# A nanobody against a DUF1858 domain, edit by edit

The surface covered by the binder ran along one helix and onto the neighbouring N-terminal segment of a DUF1858 domain-containing protein from Phyllobacteriaceae. The helix presented acidic side chains beside a hydrophobic patch, while the N-terminal segment offered a short, basic strand followed by a loop.

Target sequence: MKQRSSINPDMVVDEIMRKWPATVAVVLRHKMLCVGCPIGTFHTVTEACREHRVDEGDFLIELELTIRGER

Starting nanobody (VHH): EVQLVESGGGLVQPGGSLRLSCAASGFSIGNVNQIGWVRRAPGKGEELVARLIMKKGATYYADSVKGRFTISADISKNTAYLQMNSLRVEDTAVYYCARFEYIREEKEVEMIWGQGTLVTVSS

Computed backbone of the complex, before any changes:
Amino acid sequence: MKQRSSINPDMVVDEIMRKWPATVAVVLRHKMLCVGCPIGTFHTVTEACREHRVDEGDFLIELELTIRGER
Amino acid sequence: EVQLVESGGGLVQPGGSLRLSCAASGFSIGNVNQIGWVRRAPGKGEELVARLIMKKGATYYADSVKGRFTISADISKNTAYLQMNSLRVEDTAVYYCARFEYIREEKEVEMIWGQGTLVTVSS
């Protein structure tokens, strides 16, 4: 069974966290909300993953699974 | 054709153990982002029980099963496993093996599930 994803890598991380609050925990686990980061949550998923050396595909999967859990 | 076939379910007493298997065909489990196990108890929604991140070997477990369940894979056999120990009545569910893959060209997360295997934990 295939399902369409709720998110894509061009979305801003802050937008994702606002729309699906449970994803805040995922972003925190990957330490993407660090104090003193001047452009932190304004990155797209792609930019944040590059900046924090997180695998983009695995991060998107984790976010999507978290979003489906809120439904 | 991409398929996942679960096996190893059955009736077991509380405190017992089972090992579930997930035979993959049509792809190599070594080449996907993640493999996982999802369960669906009667009258309840889906719960992600365990995930294995193939690239790093890292694992994730739901709090409800942490310390009791272990996900693993044998790439040479194209098979994933869920070792379930210290089983409880609340672990009763249909267990599904799942493939999670990010399709970069389509910018989509793809989830593919098998048909499931029933685990019943009862006195």

All structures and binding outcomes described here were computed, with no affinity measurements behind them. Residues are numbered sequentially along each chain, without an antibody numbering scheme. Every edit was made in the binder, and each design was compared with the working design, the best one up to that point.

## Design 1: Ile53Asn, Phe100Tyr and Met111Thr

Ile53Asn in CDR2, with Phe100Tyr and Met111Thr in CDR3, was predicted to improve binding. Isoleucine had only grazed target Asp58, whereas the asparagine amide hydrogen-bonded to it, and binder Lys56 gained a salt bridge to the same carboxylate. Tyrosine lay against target Ile61 and Leu65, as phenylalanine had. Threonine gave up methionine's packing on target Glu64 and Leu65 but stayed against target Arg68, adding a hydrogen bond there and a backbone pairing with target Gln3. The new polar contacts may have helped, though no single edit could be credited. All three entered the working design.

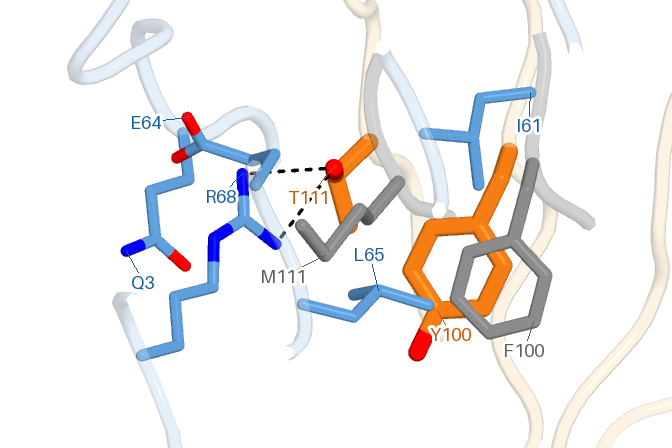
Met111Thr and Phe100Tyr, with old side chains in gray, new ones in orange, and target Gln3, Ile61, Glu64, Leu65 and Arg68 in blue. Each close-up shows one of several predicted models, with close polar atoms joined by dashes; only those that persist from model to model count as bonds in the text.

## Design 2: Asn53Pro

Predicted binding was weaker with Asn53Pro in CDR2. Proline, which cannot donate a hydrogen bond, scarcely reached target Asp58. Binder Lys56 also lost its salt bridge to that residue, and binder Val109 its backbone hydrogen bond to target Ser5. These losses plausibly explained the result, and asparagine was retained.

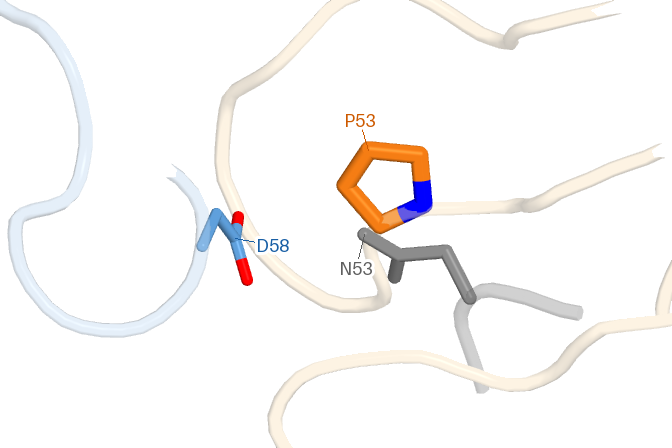
Asn53Pro beside target Asp58.

## Design 3: Tyr100Trp

Tyr100Trp in CDR3 was predicted to impair binding. The indole still covered target Ile61 and Leu65, and binder Tyr102 gained contact with target Pro9, but the backbone bond between binder Thr111 and target Gln3 disappeared. The larger ring may have shifted the loop. Tyrosine stayed.

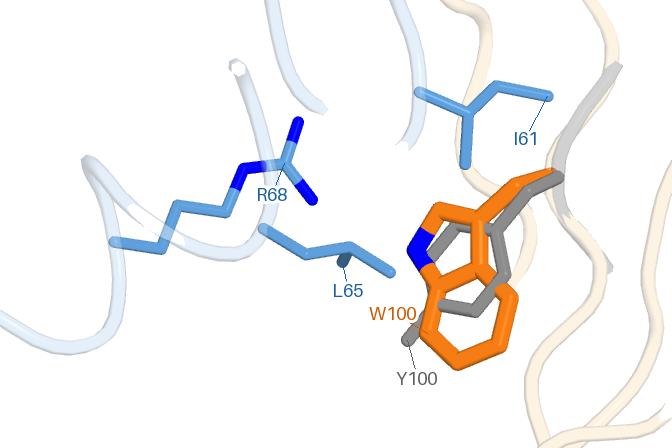
Tyr100Trp with target Ile61, Leu65 and Arg68.

## Design 4: Glu101Leu

With Glu101Leu in CDR3, predicted binding was stronger. Glutamate had merely brushed target Ile61, and leucine made no lasting target contact. Binder Leu48 and Val109 even lost their packing on target Leu65 and Glu64, respectively, so the contacts did not explain the gain. Removing a negative charge near an acidic helix was one possible cause. The edit was carried forward.

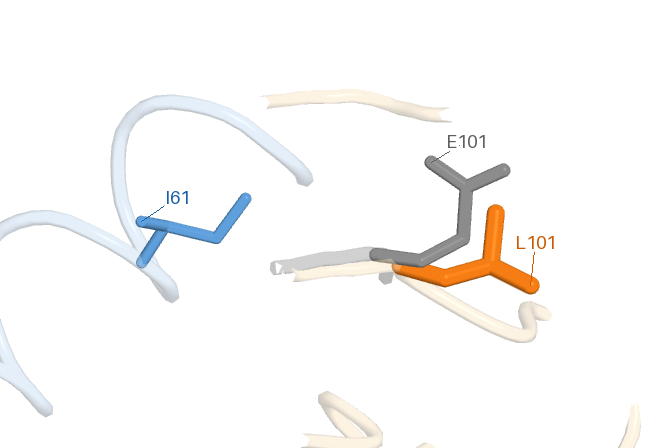
Glu101Leu near target Ile61.

## Design 5: Ile112Trp

Ile112Trp in CDR3 left predicted binding about the same. Tryptophan kept isoleucine's contact with target Lys2 and extended to target Met1, while binder Gln34 and Trp113 gained hydrogen bonds to target Asp58 and Gln3, respectively. The added contacts brought no clear benefit, and isoleucine remained.

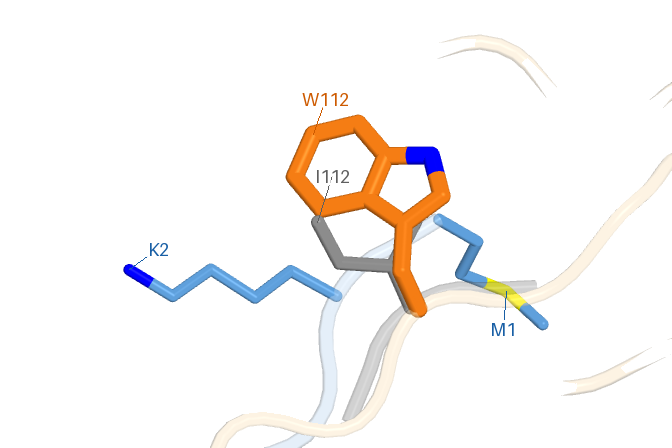
Ile112Trp alongside target Met1 and Lys2.

## Design 6: Arg51Phe, Tyr100Met and Glu108Leu

Combining Arg51Phe in CDR2 with Tyr100Met and Glu108Leu in CDR3 weakened predicted binding. Phenylalanine took arginine's place against target Leu65. Methionine kept the contacts with target Ile61 and Leu65 and added Glu64, and leucine rested on target Arg4, which glutamate had only skimmed. Nothing in this packing accounted for the decline, and the edits were dropped.

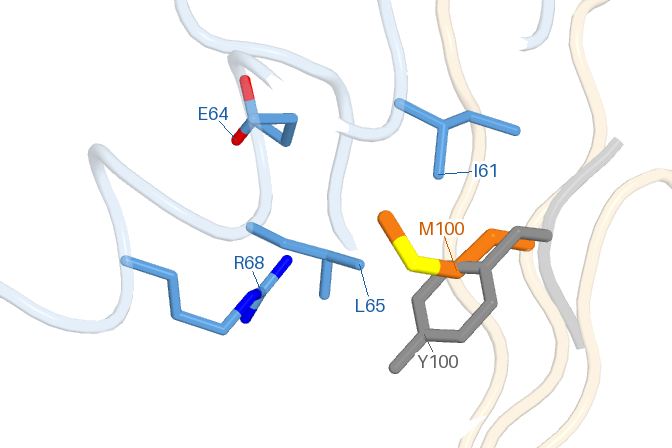
Tyr100Met with target Ile61, Glu64, Leu65 and Arg68.

## Design 7: Tyr102Asn

The CDR3 edit Tyr102Asn was predicted to impair binding. Tyrosine had stretched across target Glu56, Gly57 and Leu60 and hydrogen-bonded to the glutamate; asparagine reached only the glycine. Although binder Gln34 gained a hydrogen bond to target Asp58, the short amide probably covered too little of the helix. Tyrosine was kept.

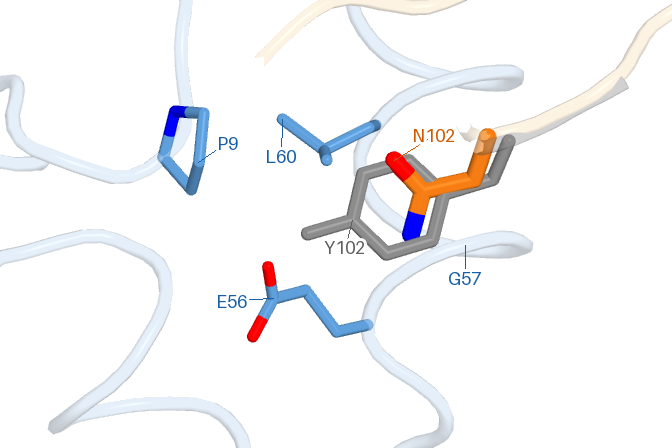
Tyr102Asn with target Pro9, Glu56, Gly57 and Leu60.

## Design 8: Arg104Pro

Predicted binding was essentially unchanged by Arg104Pro in CDR3. Arginine's salt bridge to target Glu56 vanished, and proline found no steady partner. The ion pair apparently contributed little, as often happens when water competes for both charges. The working design kept arginine.

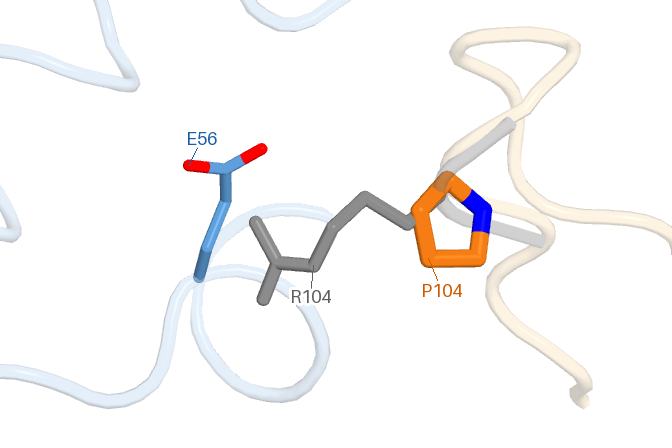
Arg104Pro near target Glu56.

## Design 9: Asn33Arg

Asn33Arg in CDR1 made predicted binding much weaker. Asparagine had rested on target Ile61. Arginine kept that contact, reached target Gly57 and formed salt bridges with target Asp55 and Asp58. These seemingly favorable contacts did not explain the loss; crowding or the cost of stripping water from the charges may have outweighed them. The edit was discarded.

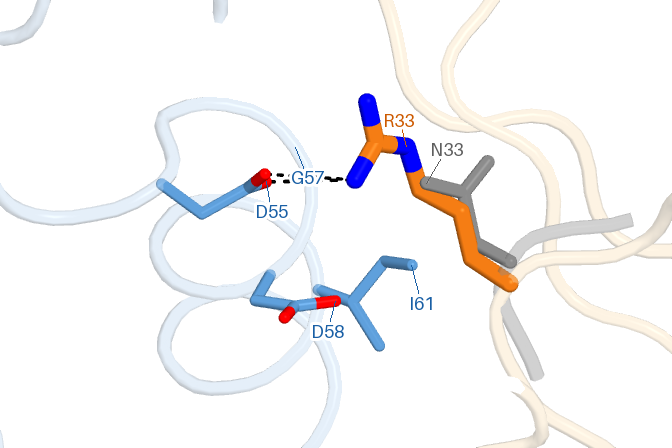
Asn33Arg among target Asp55, Gly57, Asp58 and Ile61.

## Design 10: Arg104Asn, Lys107Arg and Ile112Val

Together, the CDR3 edits Arg104Asn, Lys107Arg and Ile112Val were predicted to impair binding greatly. Asparagine lost the salt bridge to target Glu56. The new arginine preserved lysine's packing on target Pro9 and salt bridge to Asp10, and added a hydrogen bond to target Thr46, but no longer packed against the aspartate. Valine still touched target Lys2. Design 8 had tolerated losing the Glu56 bridge, which cast suspicion on the other edits without isolating either. None was kept.

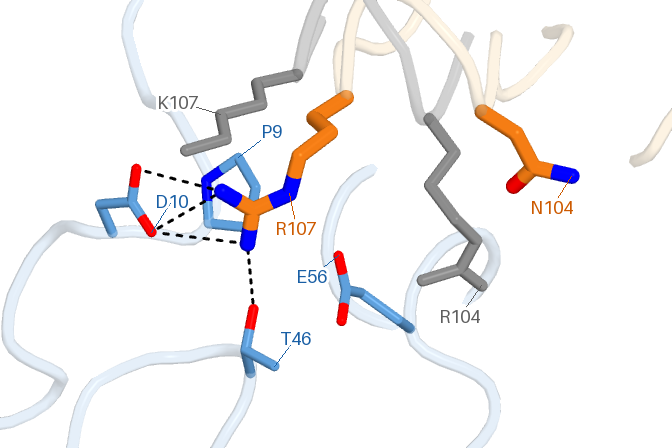
Lys107Arg and Arg104Asn with target Pro9, Asp10, Thr46 and Glu56.

## Design 11: Glu108Thr

Glu108Thr in CDR3 was predicted to improve binding. Glutamate had hardly engaged target Arg4 and Ser5, whereas threonine packed against the arginine and hydrogen-bonded to the serine's side chain and backbone. Binder Val109 gained a backbone pairing with that serine, binder Glu106 a salt bridge with target Arg4, and binder Gln34 a hydrogen bond to target Asp58. A short, hydroxyl-bearing side chain probably let the loop settle closer to the target's N-terminal segment. Threonine joined the working design.

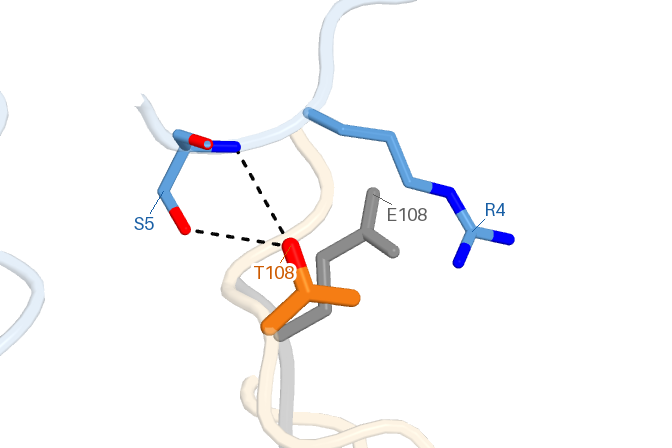
Glu108Thr beside target Arg4 and Ser5.

## Design 12: Tyr100Phe, Tyr102Phe and Glu110Asp

With Tyr100Phe, Tyr102Phe and Glu110Asp in CDR3, predicted binding was far weaker. Both rings kept their packing on the helix, but binder Phe102, while gaining target Pro9, could not hydrogen-bond to target Glu56. Aspartate formed a salt bridge with target Lys2 where glutamate had paired with Arg4. Binder Glu106 and Thr108 also lost hold of that arginine, and the threonine lost its bond to the backbone of target Ser5. These conservative edits seemed jointly to unsettle the polar network, and were set aside.

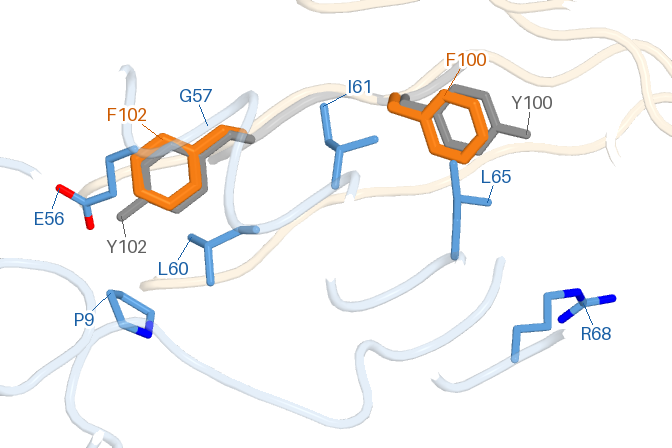
Tyr102Phe and Tyr100Phe with target Pro9, Glu56, Leu60, Ile61 and Leu65.

## Design 13: Asn33His, Lys55Arg and Ile103Thr

Asn33His, Lys55Arg and Ile103Thr, one in each CDR, were predicted to impair binding sharply. Histidine kept the contact with target Ile61 and added Gly57, arginine preserved the salt bridge to target Asp55, and threonine gave up only a glancing contact with target Arg4. The contacts offered no clear cause, although position 33 had again been enlarged. The working design stood.

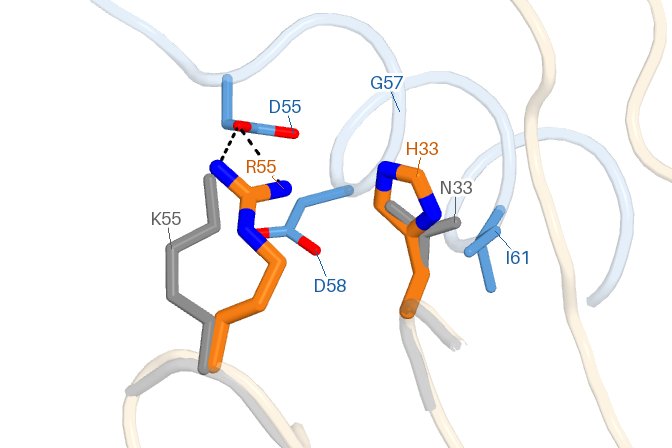
Asn33His and Lys55Arg with target Asp55, Gly57, Asp58 and Ile61.

## Design 14: Tyr102Met, Glu106Gly and Ile112Thr

Predicted binding was much weaker after Tyr102Met, Glu106Gly and Ile112Thr in CDR3. Of tyrosine's partners, methionine retained only target Leu60. Glycine removed the salt bridge to target Arg4, while threonine stayed against target Lys2. Binder Arg104, Lys107 and Val109 also lost contacts, suggesting that the loop had loosened more widely. The edits were not adopted.

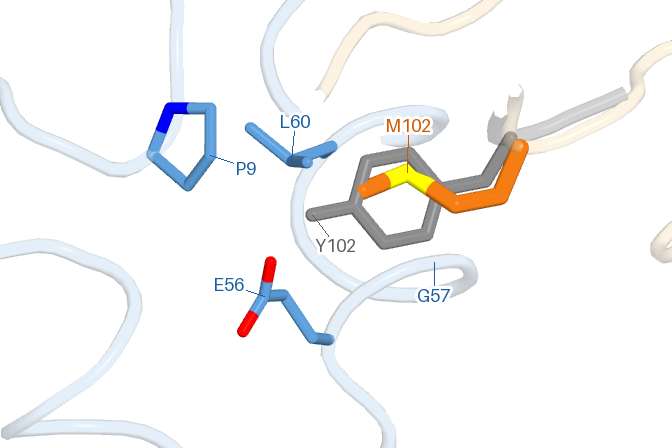
Tyr102Met with target Pro9, Glu56, Gly57 and Leu60.

## Design 15: Asn53Leu, Thr108Glu and Thr111Ile

Asn53Leu in CDR2, with Thr108Glu and Thr111Ile in CDR3, was predicted to impair binding severely. Target Asp58 lost both its hydrogen bond from asparagine and its salt bridge with binder Lys56. Glutamate traded threonine's hydrogen bonds to target Ser5 for a salt bridge with target Arg4. Isoleucine kept the backbone pairing with target Gln3 but let go of target Arg68. Each edit removed side-chain hydrogen bonding, a likely shared cause, and none was retained.

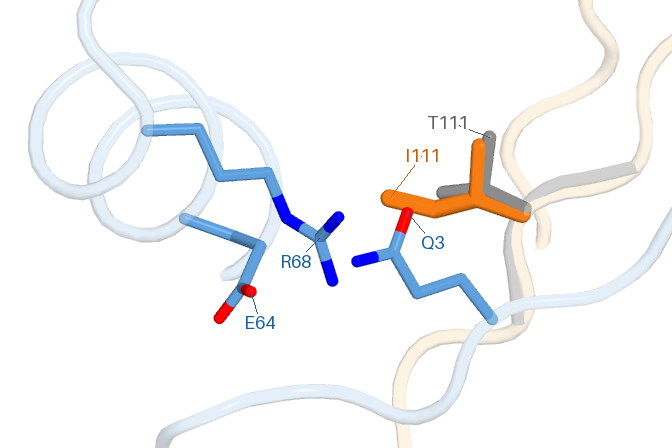
Thr111Ile with target Gln3, Glu64 and Arg68.

## Design 16: Tyr100Val

Tyr100Val in CDR3 gave far weaker predicted binding. Valine still touched target Ile61 and Leu65, but binder Arg51 moved from that leucine to a salt bridge with target Glu62, and binder Leu48 came against the leucine. Binder Gln34 and Thr108 lost hydrogen bonds to target Asp58 and the Ser5 backbone, respectively. The small, branched side chain probably underfilled the space, prompting its neighbours to rearrange. Tyrosine remained.

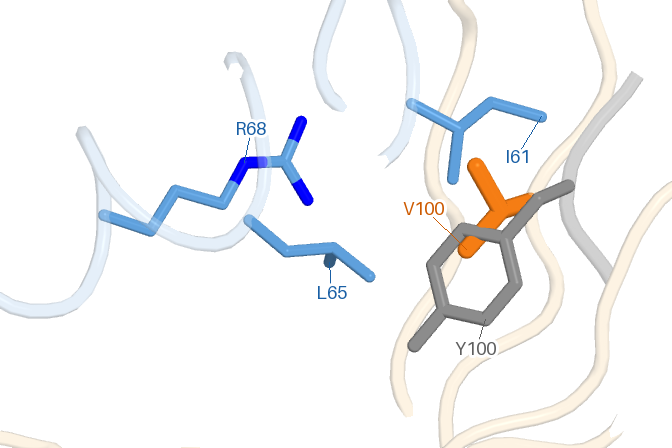
Tyr100Val with target Ile61, Leu65 and Arg68.

## Design 17: Arg51Leu, Lys55Thr and Glu110Tyr

Arg51Leu and Lys55Thr in CDR2, with Glu110Tyr in CDR3, greatly weakened predicted binding. Leucine maintained contact with target Leu65, but neither threonine nor tyrosine held the target, so the salt bridges to target Asp55 and Arg4 were lost. Binder Glu106 also parted from target Arg4, and binder Thr108 lost its hydrogen bonds to target Ser5. Poorer charge matching was a plausible cause. The edits were dropped.

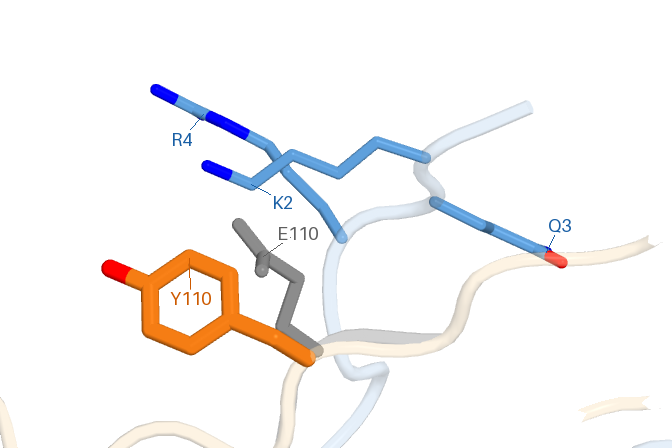
Glu110Tyr near target Lys2, Gln3 and Arg4.

## Design 18: Lys107Asn

Lys107Asn in CDR3 was predicted to impair binding greatly. Lysine had lain across target Pro9 and Asp10 and formed a salt bridge with the aspartate. Asparagine still touched the proline but offered the carboxylate only a neutral hydrogen bond, suggesting that charge, reach or both mattered here. Lysine was kept.

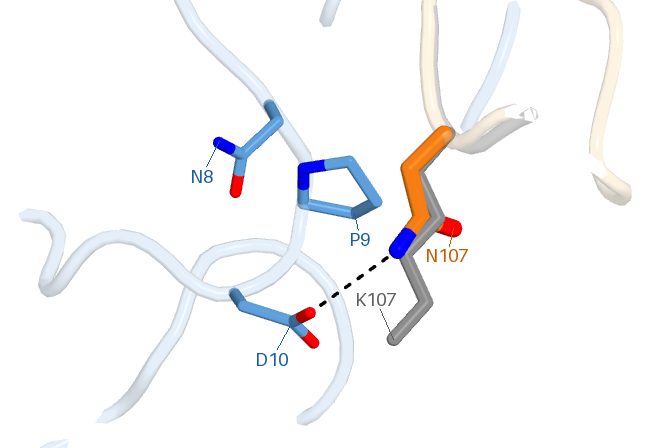
Lys107Asn beside target Asn8, Pro9 and Asp10.

## The resulting nanobody

Design 11 was the best overall, carrying Ile53Asn, Phe100Tyr, Glu101Leu, Glu108Thr and Met111Thr. Its predicted binding was much stronger than that of the starting nanobody, and its interface was modelled with moderate confidence.

Final sequence: EVQLVESGGGLVQPGGSLRLSCAASGFSIGNVNQIGWVRRAPGKGEELVARLNMKKGATYYADSVKGRFTISADISKNTAYLQMNSLRVEDTAVYYCARYLYIREEKTVETIWGQGTLVTVSS

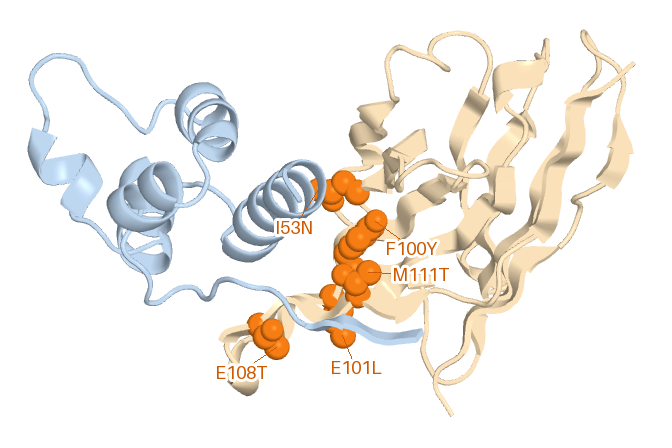
The final complex, with the target in pale blue, the binder in pale orange and side chains that differ from the start as orange spheres.

## What this target wants from a binder

On the helix, the predictions favored tyrosine at binder position 100, over target Ile61 and Leu65, and at 102, across target Glu56, Gly57 and Leu60. Along the N-terminal segment, they favored backbone pairing supported by threonine at binder position 108. Binder Lys107 suited target Asp10, and leucine was preferred to glutamate at binder position 101 despite making no steady contact. Binder Asn53 suited target Asp58 as a hydrogen-bond donor. Support for binder Thr111, for Lys55 facing target Asp55, and for Glu106 and Glu110 facing target Arg4 came only from combined edits.

The predictions argued against enlarging binder position 33, placing tryptophan or valine at 100, removing the ring at 102, or neutralizing 107. Salt bridges needed individual judgment: the one from binder Arg104 appeared dispensable, the one from Lys107 appeared important, and those added by Arg33 accompanied much weaker predicted binding.